# Changing a minibinder against dTDP-4-dehydrorhamnose 3,5-epimerase

The target is bacterial dTDP-4-dehydrorhamnose 3,5-epimerase.

Target sequence: MIVSAPHIADVFFKPLSQHADSRGWLVEIYREDELADSLHPVMAYVSQTLPGVARGPHEHVDQTDLFAFMGPGDFELVLWDARPNSPTHKVQTRTICGQTNPCAVSIPPGVVHAYRNVSDVPGWVFNAPNRLYAGKGKQEPVDEIRHEQSADSPYQLTQLSPNIKGSI

Starting binder: DEELEEAMEELADEFEEEAQKIYDKYAEKAKAGGQGINILFSEEFNKELNALADKYEERAEEKGGAEAFKRLMYAVLNNLYQKFLN

Folding the sequences together gives this model.
């Protein structure tokens, strides 16, 4: 069994090693032999998020995300375990990921996630999910539950627990 | 089953004592190296913590309490994580 800090069941944080020299750096994001077969990526994308801007909160019914935060920029990643039968149901975590803490994180269905660029430069986030967006040929419904459109949602970046950085 | 629940709580208490030692060890390393919370993302911390978790989950499984123990284990881990942040 694999546990990682911060501790949400089935969420796996992996530090990313930057291999640097005079030309720059590279990072190995994942290897096939380090992921369970069901988690193997089937597509990938990169997004750019401007300083102070957030994406999410949202979750998936069937999709596992493999996010990588390696810079530029730093993001506050917030996770909420919304799975009613999880041993970590209702746990909320906050992690700084990006240039200052390069990491990859596997986020299973039912874990709500959001990230905000907390740096002063545009930031990049890579994702390699195990399901195709909108299915083959983009002919299927999108597997995404968006929470940012509900004012009464318990999953809000503006209503985090006290001790914003030390909250469960 | 009250007897099983009590056995799992005792096992979780043992786990907590050992997990606390791991967290204390890495708090000292972070202090010595000028690192903060980032030390909890290190390969060595993760290897030690997972070795401990695997040992105790196996013991819980042998007693038929793996699911109950897993919930207690995560409660312990989150408490230790919060103490580390404070």
């Amino acid at each position: 069994m694999i546990v990682s800090a911060p501790h949400i069941a089935d969420v796996f944080f992996k530090p990313l090693s930057q291999h640097a020299d005079s030309r720059g750096w590279l990072v190995e994001i994942y290897r096939e032999d380090e992921l369970a077969d069901s988690l193997h990526p089937v597509m990938a994308y990169v997004s750019q998020t401007l300083p102070g801007v957030a994406r999410g909160p949202h979750e998936h019914v069937d999709q596992t995300d493999l996010f990588a935060f390696m810079g530029p920029g730093d993001f506050e990643l917030v996770l909420w375990d919304a799975r009613p039968n999880s041993p970590t149901h209702k746990v909320q975590t906050r992690t700084i990921c990006g240039q200052t803490n390069p990491c990859a994180v596997s986020i299973p269905p039912g874990v709500v996630h959001a990230y905000r660029n907390v740096s002063d430069v545009p930031g990049w986030v890579f994702n390699a999910p195990n399901r195709l967006y909108a299915g083959k040929g983009k002919q299927e419904p999108v597997d995404e539950i968006r929470h940012e459109q509900s004012a009464d949602s318990p999953y809000q970046l503006t209503q985090l627990s006290p001790n914003i950085k030390g909250s469960i | 089953d009250e007897e099983l629940e009590e056995a799992m709580e005792e096992l979780a208490d043992e786990f907590e004592e050992e997990a606390q030692k791991i967290y204390d060890k890495y708090a000292e390393k972070a202090k010595a190296g000028g690192q903060g919370i980032n030390i909890l993302f290190s390969e060595e911390f993760n290897k030690e913590l997972n070795a401990l978790a695997d040992k105790y989950e196996e013991r819980a499984e042998e007693k038929g309490g793996a699911e109950a123990f897993k919930r207690l284990m995560y409660a312990v881990l989150n408490n230790l994580y919060q103490k580390f942040l404070n």

Every structure and binding outcome here is a computed prediction, not a measurement.

## 1. Leu49 to Ala, Asn50 to Leu, Asn78 to Asp

In the binder's third helix, Leu49 rests on the target's Val3, while Asn50 touches Ile2 and Val3 and hydrogen-bonds to the Val3 backbone. Asn78, in the fourth helix, touches the target's His7 and bonds to its backbone. Do these changes leave the target bound more firmly than the starting design does?

Prediction: No, much less firmly. No reliable pose emerges. Shrinking Leu49 and replacing two amides may weaken the hold on the target's N-terminal loop, though the effects cannot be separated.

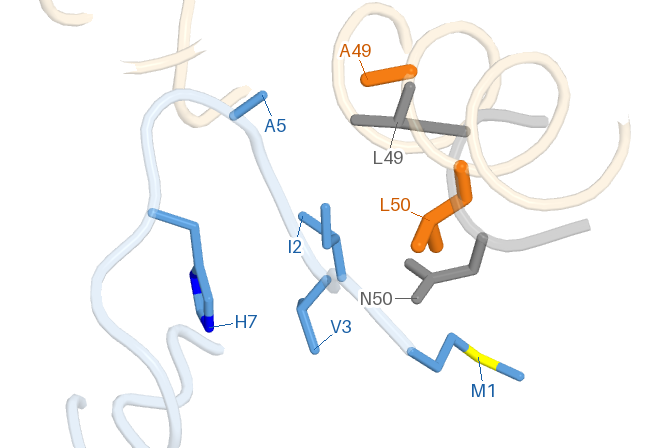
Asn50 to Leu and Leu49 to Ala near the target's Ile2, Val3 and His7, with old side chains gray, new ones orange and target residues blue. Dashes in these pictures mark polar contacts in a single prediction; a bond that most other predictions lack is treated as absent in the text.

## 2. Asn38 to Phe, Phe45 to Trp

The binder's Asn38, in the second helix, lies against the target's Asn101, and Phe45, in the third, only grazes Ala5. Is the binder worse after these changes than the running best?

Prediction: Yes, it binds far worse. Its placement becomes uncertain. A phenyl ring may suit the polar Asn101 poorly, or tryptophan may crowd its neighbours.

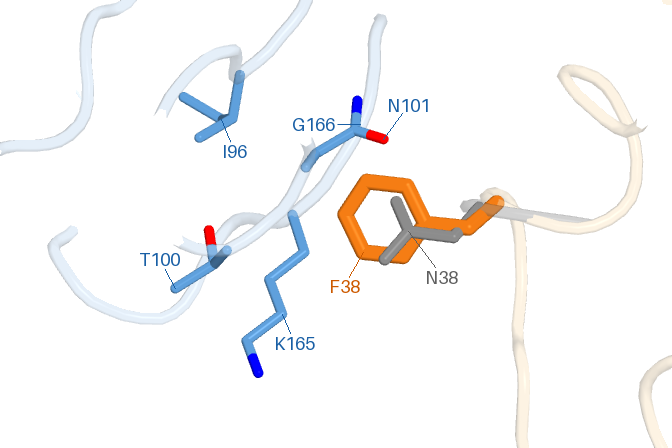
Asn38 to Phe beside the target's Thr100 and Asn101.

## 3. Leu77 to Thr

Leu77, in the binder's fourth helix, packs against the target's His7. Is the threonine candidate a stronger or weaker binder than the running best?

Prediction: Much weaker. The model finds no convincing complex. Since this change comes alone, position 77 evidently matters: threonine is shorter, more polar and less comfortable in a helix, so it probably cannot reproduce leucine's fit.

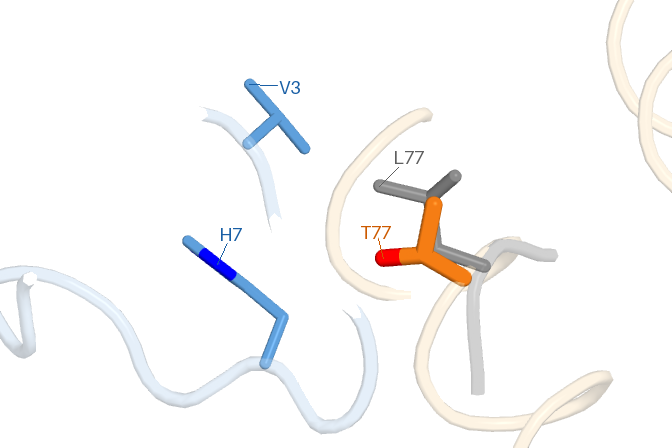
Leu77 to Thr near the target's Val3 and His7.

## 4. Asp54 to Ser, Leu77 to Phe

Asp54, in the binder's third helix, hydrogen-bonds to the backbone of the target's Met1, and Leu77 meets His7. Would these changes help or hurt the interaction?

Prediction: Hurt, badly. No dependable pose remains. Taken with the threonine result, this suggests that position 77 needs leucine's shape as well as its hydrophobicity, although the serine may contribute.

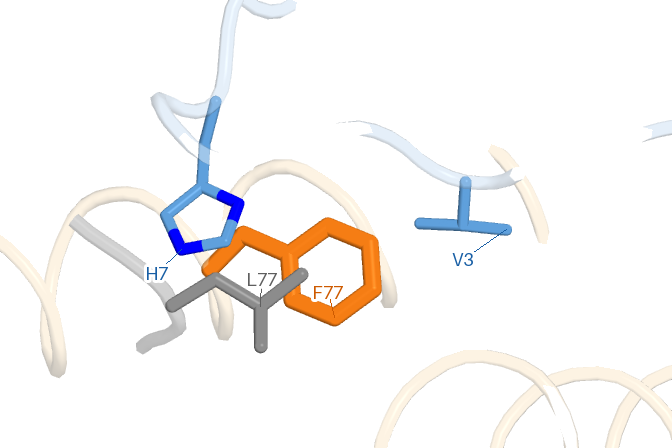
Leu77 to Phe near the target's Val3 and His7.

## 5. Asn46 to His, Asn50 to Asp

The binder's Asn46 brushes the target's Val3, Ser4 and Pro15. One turn along, Asn50 bonds to the Val3 backbone. Should we worry that these changes might wreck binding?

Prediction: Yes, binding worsens sharply. The binder has no clear placement. Aspartate resembles asparagine in shape but adds a charge and cannot donate a hydrogen bond, which may matter against backbone. The histidine could also be responsible.

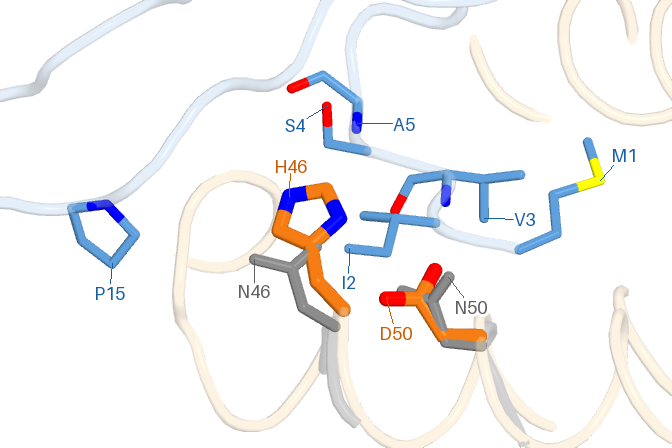
Asn50 to Asp and Asn46 to His, laid onto the running best's pose, near the target's Val3, Ser4 and Pro15.

## 6. Leu40 to Phe, Tyr81 to Lys, Leu85 to Glu

The binder's Leu40, in the second helix, touches the target's Ala5. In the fourth helix, Tyr81 covers Ala5, Pro6 and His7, while Leu85 has no lasting contact. Is this candidate an improvement over the running best?

Prediction: No, a large step backward. No trustworthy pose is found. Losing the tyrosine's broad ring is a plausible cause, but so are the added bulk at 40 and the charge at 85.

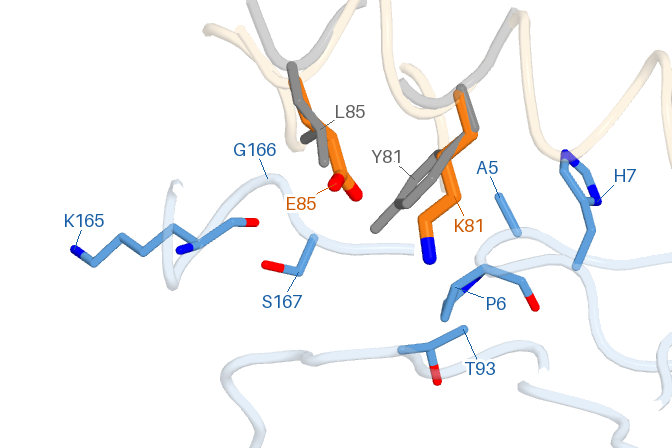
Tyr81 to Lys and Leu85 to Glu, laid onto the running best's pose, near the target's Ala5, Pro6 and His7.

## 7. Leu49 to Met, Asn50 to Asp, Lys70 to Glu

The binder's Leu49 and Asn50 both meet the target's Val3, and Lys70, in the fourth helix, rests on Met1 and Pro87. Is the target held more firmly after these changes than by the running best?

Prediction: No, far less firmly. The model cannot settle on a complex. Every Asn50 replacement so far accompanies a large loss, which hints that its amide matters, but none is tested alone.

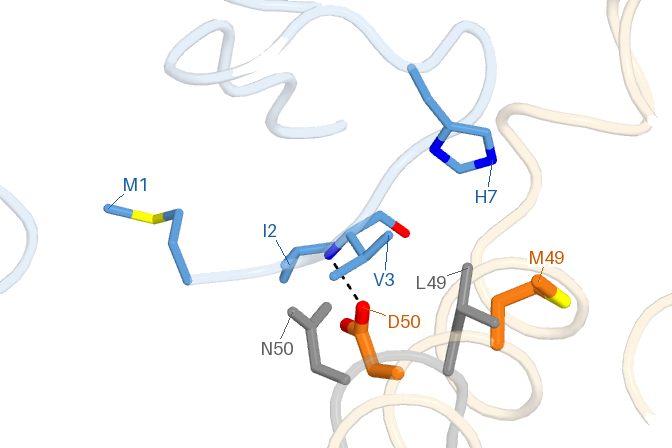
Asn50 to Asp and Leu49 to Met near the target's Met1, Ile2 and Val3.

## 8. Ala32 to Asp, Glu43 to Lys, Leu49 to Met

Ala32, in the binder's first helix, makes no steady contact. Glu43, in the third, skims the target's Pro15, and Leu49 sits on Val3. Does this candidate bind worse than the running best?

Prediction: Yes, much worse. Its pose is unresolved. Flexible methionine may fit Val3 less snugly than branched leucine, or the altered charges may unsettle the binder.

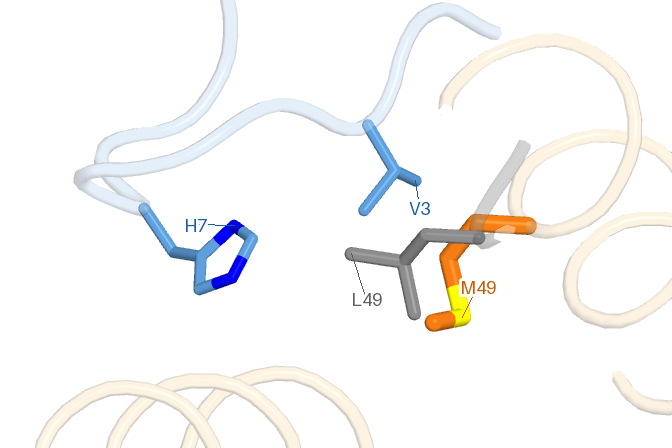
Leu49 to Met near the target's Val3 and His7.

## 9. Glu67 to Ala

Glu67, in the binder's fourth helix, has no lasting contact with the target. Is the alanine candidate stronger or weaker than the running best?

Prediction: Stronger, and it becomes the running best. Ala67 makes no steady contact either, but other contacts shift. The binder's Asn50 trades packing on the target's Ile2 for a bond to its backbone and packing on Met1. The binder's Ala53 reaches Val3, while Glu57 and Met73 leave Met1. The effect seems indirect, perhaps through alanine's preference for helices or the removal of a charge.

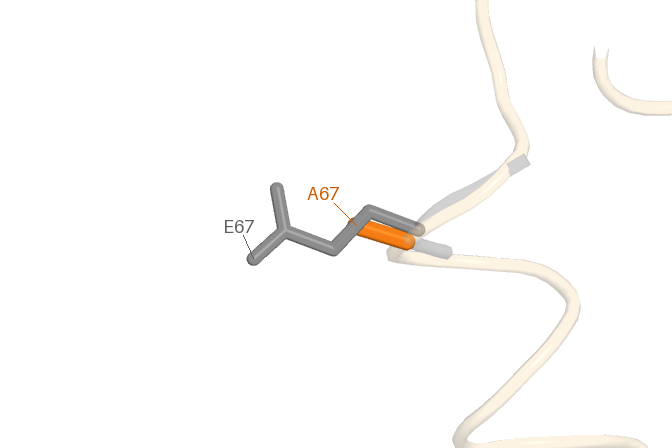
Glu67 to Ala, with no target residue close enough to draw.

## 10. Gln82 to Leu

Gln82, in the binder's fourth helix, only just reaches the target's Asn163. Would leucine help or hurt?

Prediction: Hurt, and heavily. Leu82 has no steady contact. Elsewhere, the binder's Asn50 and Tyr74 lose their bonds to the target's Ile2 backbone, Asn50 slips from Met1 back onto Ile2, and Asp54 and Glu57 return to Met1. Those lost bonds may explain the drop, though the contacts do not show why position 82 affects them.

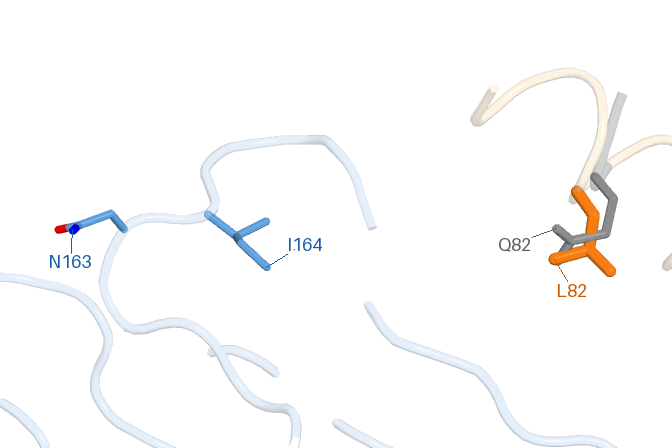
Gln82 to Leu near the target's Asn163 and Ile164.

## 11. Lys63 to Leu, Ala68 to Glu

Neither Lys63, in the binder's third helix, nor Ala68, in the fourth, steadily touches the target. Is there reason to fear for binding?

Prediction: No, binding seems about the same. The new side chains also stay clear of the target, which probably explains the tolerance. The running best stays as it is.

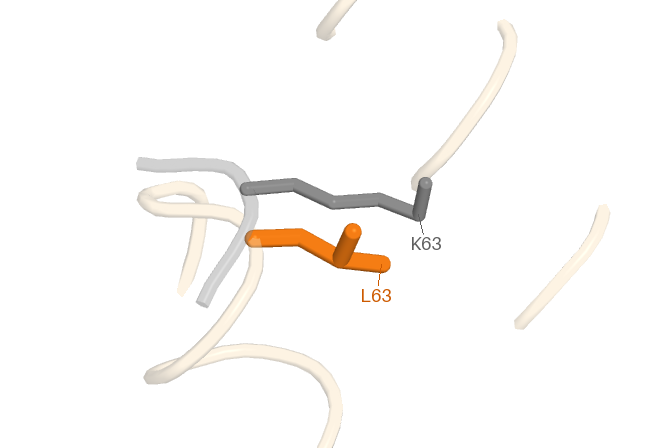
Lys63 to Leu, with no target residue near enough to show.

## 12. Phe41 to Leu, Tyr74 to Met

Phe41, in the binder's second helix, lies on the target's Pro6, Phe13 and Thr95. Tyr74, in the fourth, bonds to the Ile2 backbone and touches Val3, His7, Ala9, Pro87 and Thr88. Does this candidate improve on the running best?

Prediction: No, it is a major step backward. No credible pose survives. Both replacements remain hydrophobic, so the loss probably involves the shape of one or both rings, or the tyrosine's hydroxyl.

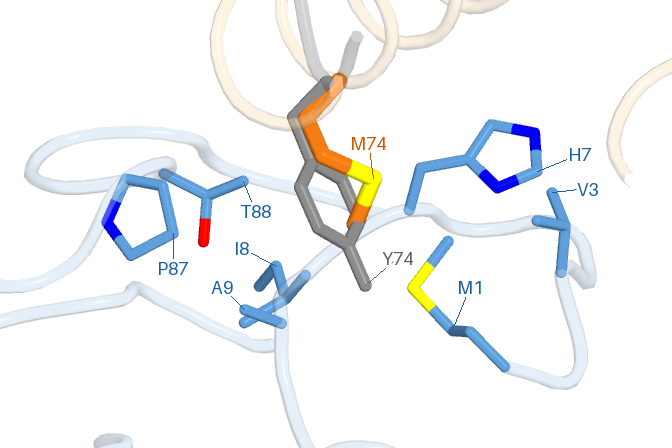
Tyr74 to Met among the target's Val3, His7, Ala9, Pro87 and Thr88.

## 13. Arg71 to Met, Asn78 to Leu

In the binder's fourth helix, Arg71 leans on the target's Pro87, and Asn78 bonds to the His7 backbone. Do these changes give a firmer hold than the running best has?

Prediction: No, a much looser one. The binder's position is left in doubt. Leucine cannot make that hydrogen bond, and the earlier loss with Asp78 also fits a need for the amide, though neither is tested alone.

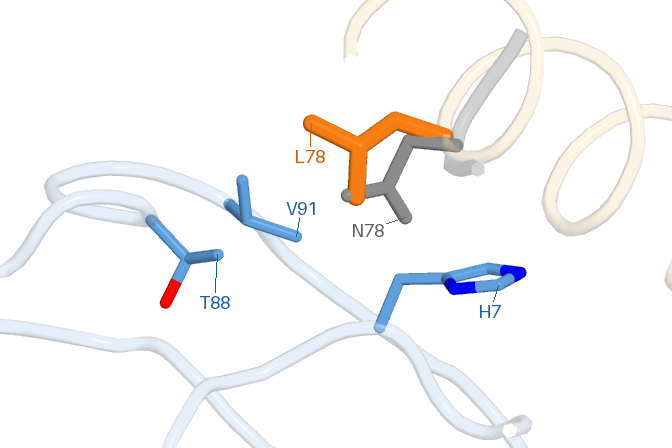
Asn78 to Leu near the target's His7, Thr88 and Val91.

## 14. Ile37 to Thr, Asn38 to Lys

In the binder's second helix, Ile37 has no steady contact and Asn38 touches the target's Asn101. Is the binder worse for these changes?

Prediction: No, it binds better, and both changes carry forward. Lys38 keeps the contact with Asn101 and adds a bond to the target's Thr100 backbone. Thr37 stays clear, and the binder's Leu85 loses a contact with the target's Gly166. Lysine's reach and donor group, which Phe38 lacks, may explain the gain, though threonine could contribute.

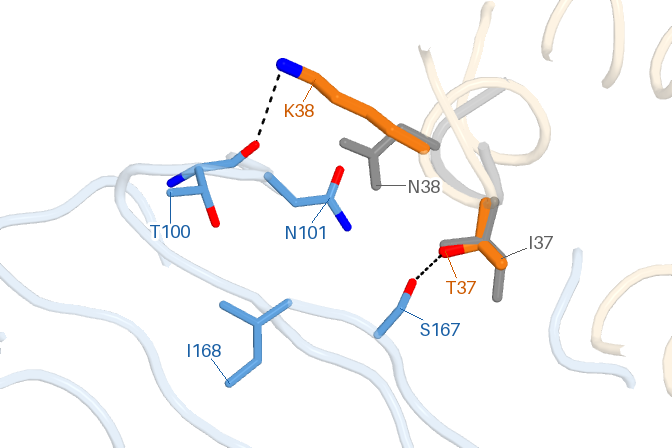
Asn38 to Lys and Ile37 to Thr near the target's Thr100 and Asn101.

## 15. Asp54 to Lys, Ala68 to Glu, Arg71 to Tyr

In the running best, the binder's Asp54 and Ala68 have no lasting contacts, while Arg71 rests on the target's Pro87. Is this candidate stronger or weaker?

Prediction: Stronger, and all three changes are kept. Tyr71 lies against the target's Ser86 and Pro87 and bonds to the Asn85 backbone, while Lys54 packs on Ile2. The binder's Lys70 gains a salt bridge with the target's Asp10, and Met73 reaches Val3. Tyrosine's ring and hydroxyl, both absent from Met71, plausibly suit this loop, but Lys54 may share the credit. Glu68 still makes no steady contact.

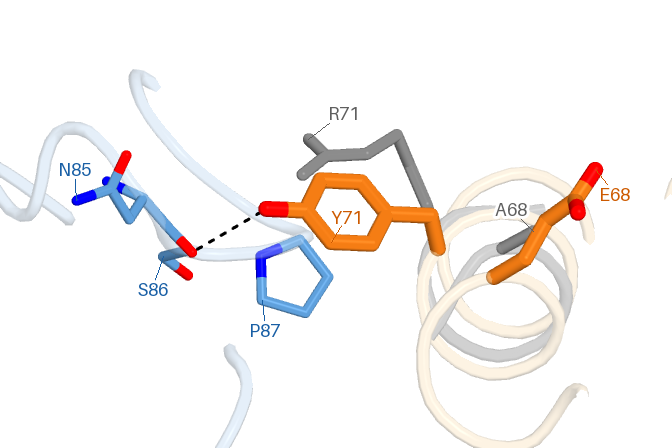
Arg71 to Tyr and Ala68 to Glu near the target's Asn85, Ser86 and Pro87.

## 16. Phe41 to Ser, Gln82 to Tyr

The binder's Phe41 packs on the target's strand residues Phe13 and Thr95, while Gln82 now has no steady contact. Would these changes help or hurt?

Prediction: Hurt, severely. The model offers no firm pose. Serine probably leaves the Phe13 patch uncovered, but position 82 is sensitive on its own, so either change could be responsible.

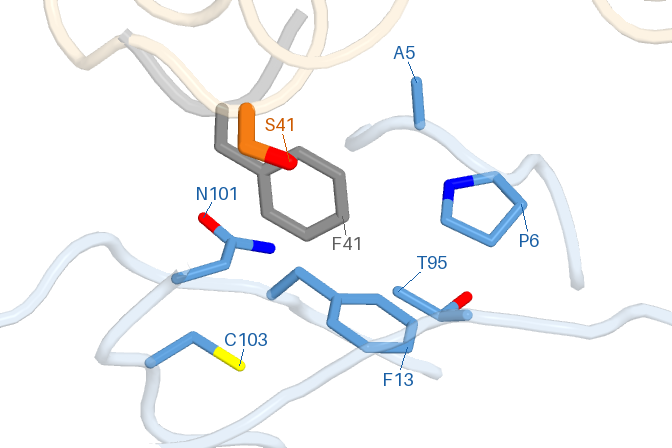
Phe41 to Ser, laid onto the running best's pose, near the target's Pro6, Phe13 and Thr95.

## What the predictions favor

The overall best is candidate 15, which carries Ile37 to Thr, Asn38 to Lys, Asp54 to Lys, Glu67 to Ala, Ala68 to Glu and Arg71 to Tyr. It has a confidently modelled interface and is predicted to bind far better than the start.

Final binder: DEELEEAMEELADEFEEEAQKIYDKYAEKAKAGGQGTKILFSEEFNKELNALAKKYEERAEEKGGAAEFKYLMYAVLNNLYQKFLN

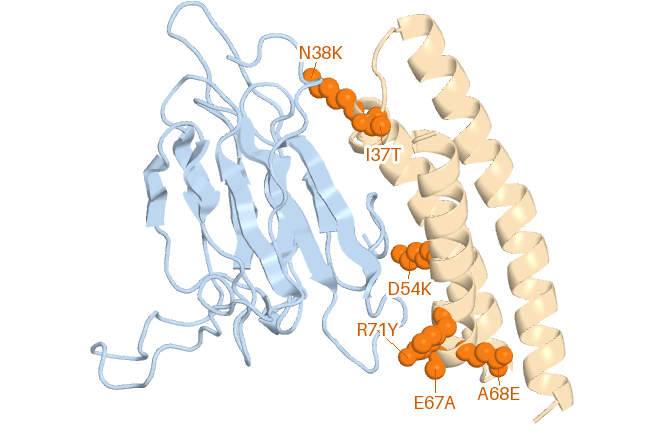
The whole final complex, with the target pale blue, the binder pale orange and side chains that differ from the start as orange spheres.

The predictions favor a close fit around the target's N-terminal loop. The binder's Leu49 and Leu77 supply nonpolar packing on Val3, with Leu77 also meeting His7. Rings at binder positions 41, 74 and 81 cover the target's Phe13, Ala9 and Pro6, respectively. The binder's Asn50, Tyr74 and Asn78 hydrogen-bond to the loop's backbone, and Tyr23 bonds to His7.

Around that core, the predictions favor long side chains with polar tips: binder Lys38 for the target's Thr100 backbone, Tyr71 for Asn85 through Pro87, Lys54 against Ile2 and Lys70 opposite Asp10. Alanine is preferred to glutamate at binder position 67, apparently indirectly.

They argue against replacing the binder's Leu77 with Thr or Gln82 with Leu, each costly alone. On the weaker evidence of combined changes, they also discourage replacing Leu49, removing the rings at 41, 74 and 81, or trading the amides at 50 and 78 for acidic or nonpolar side chains.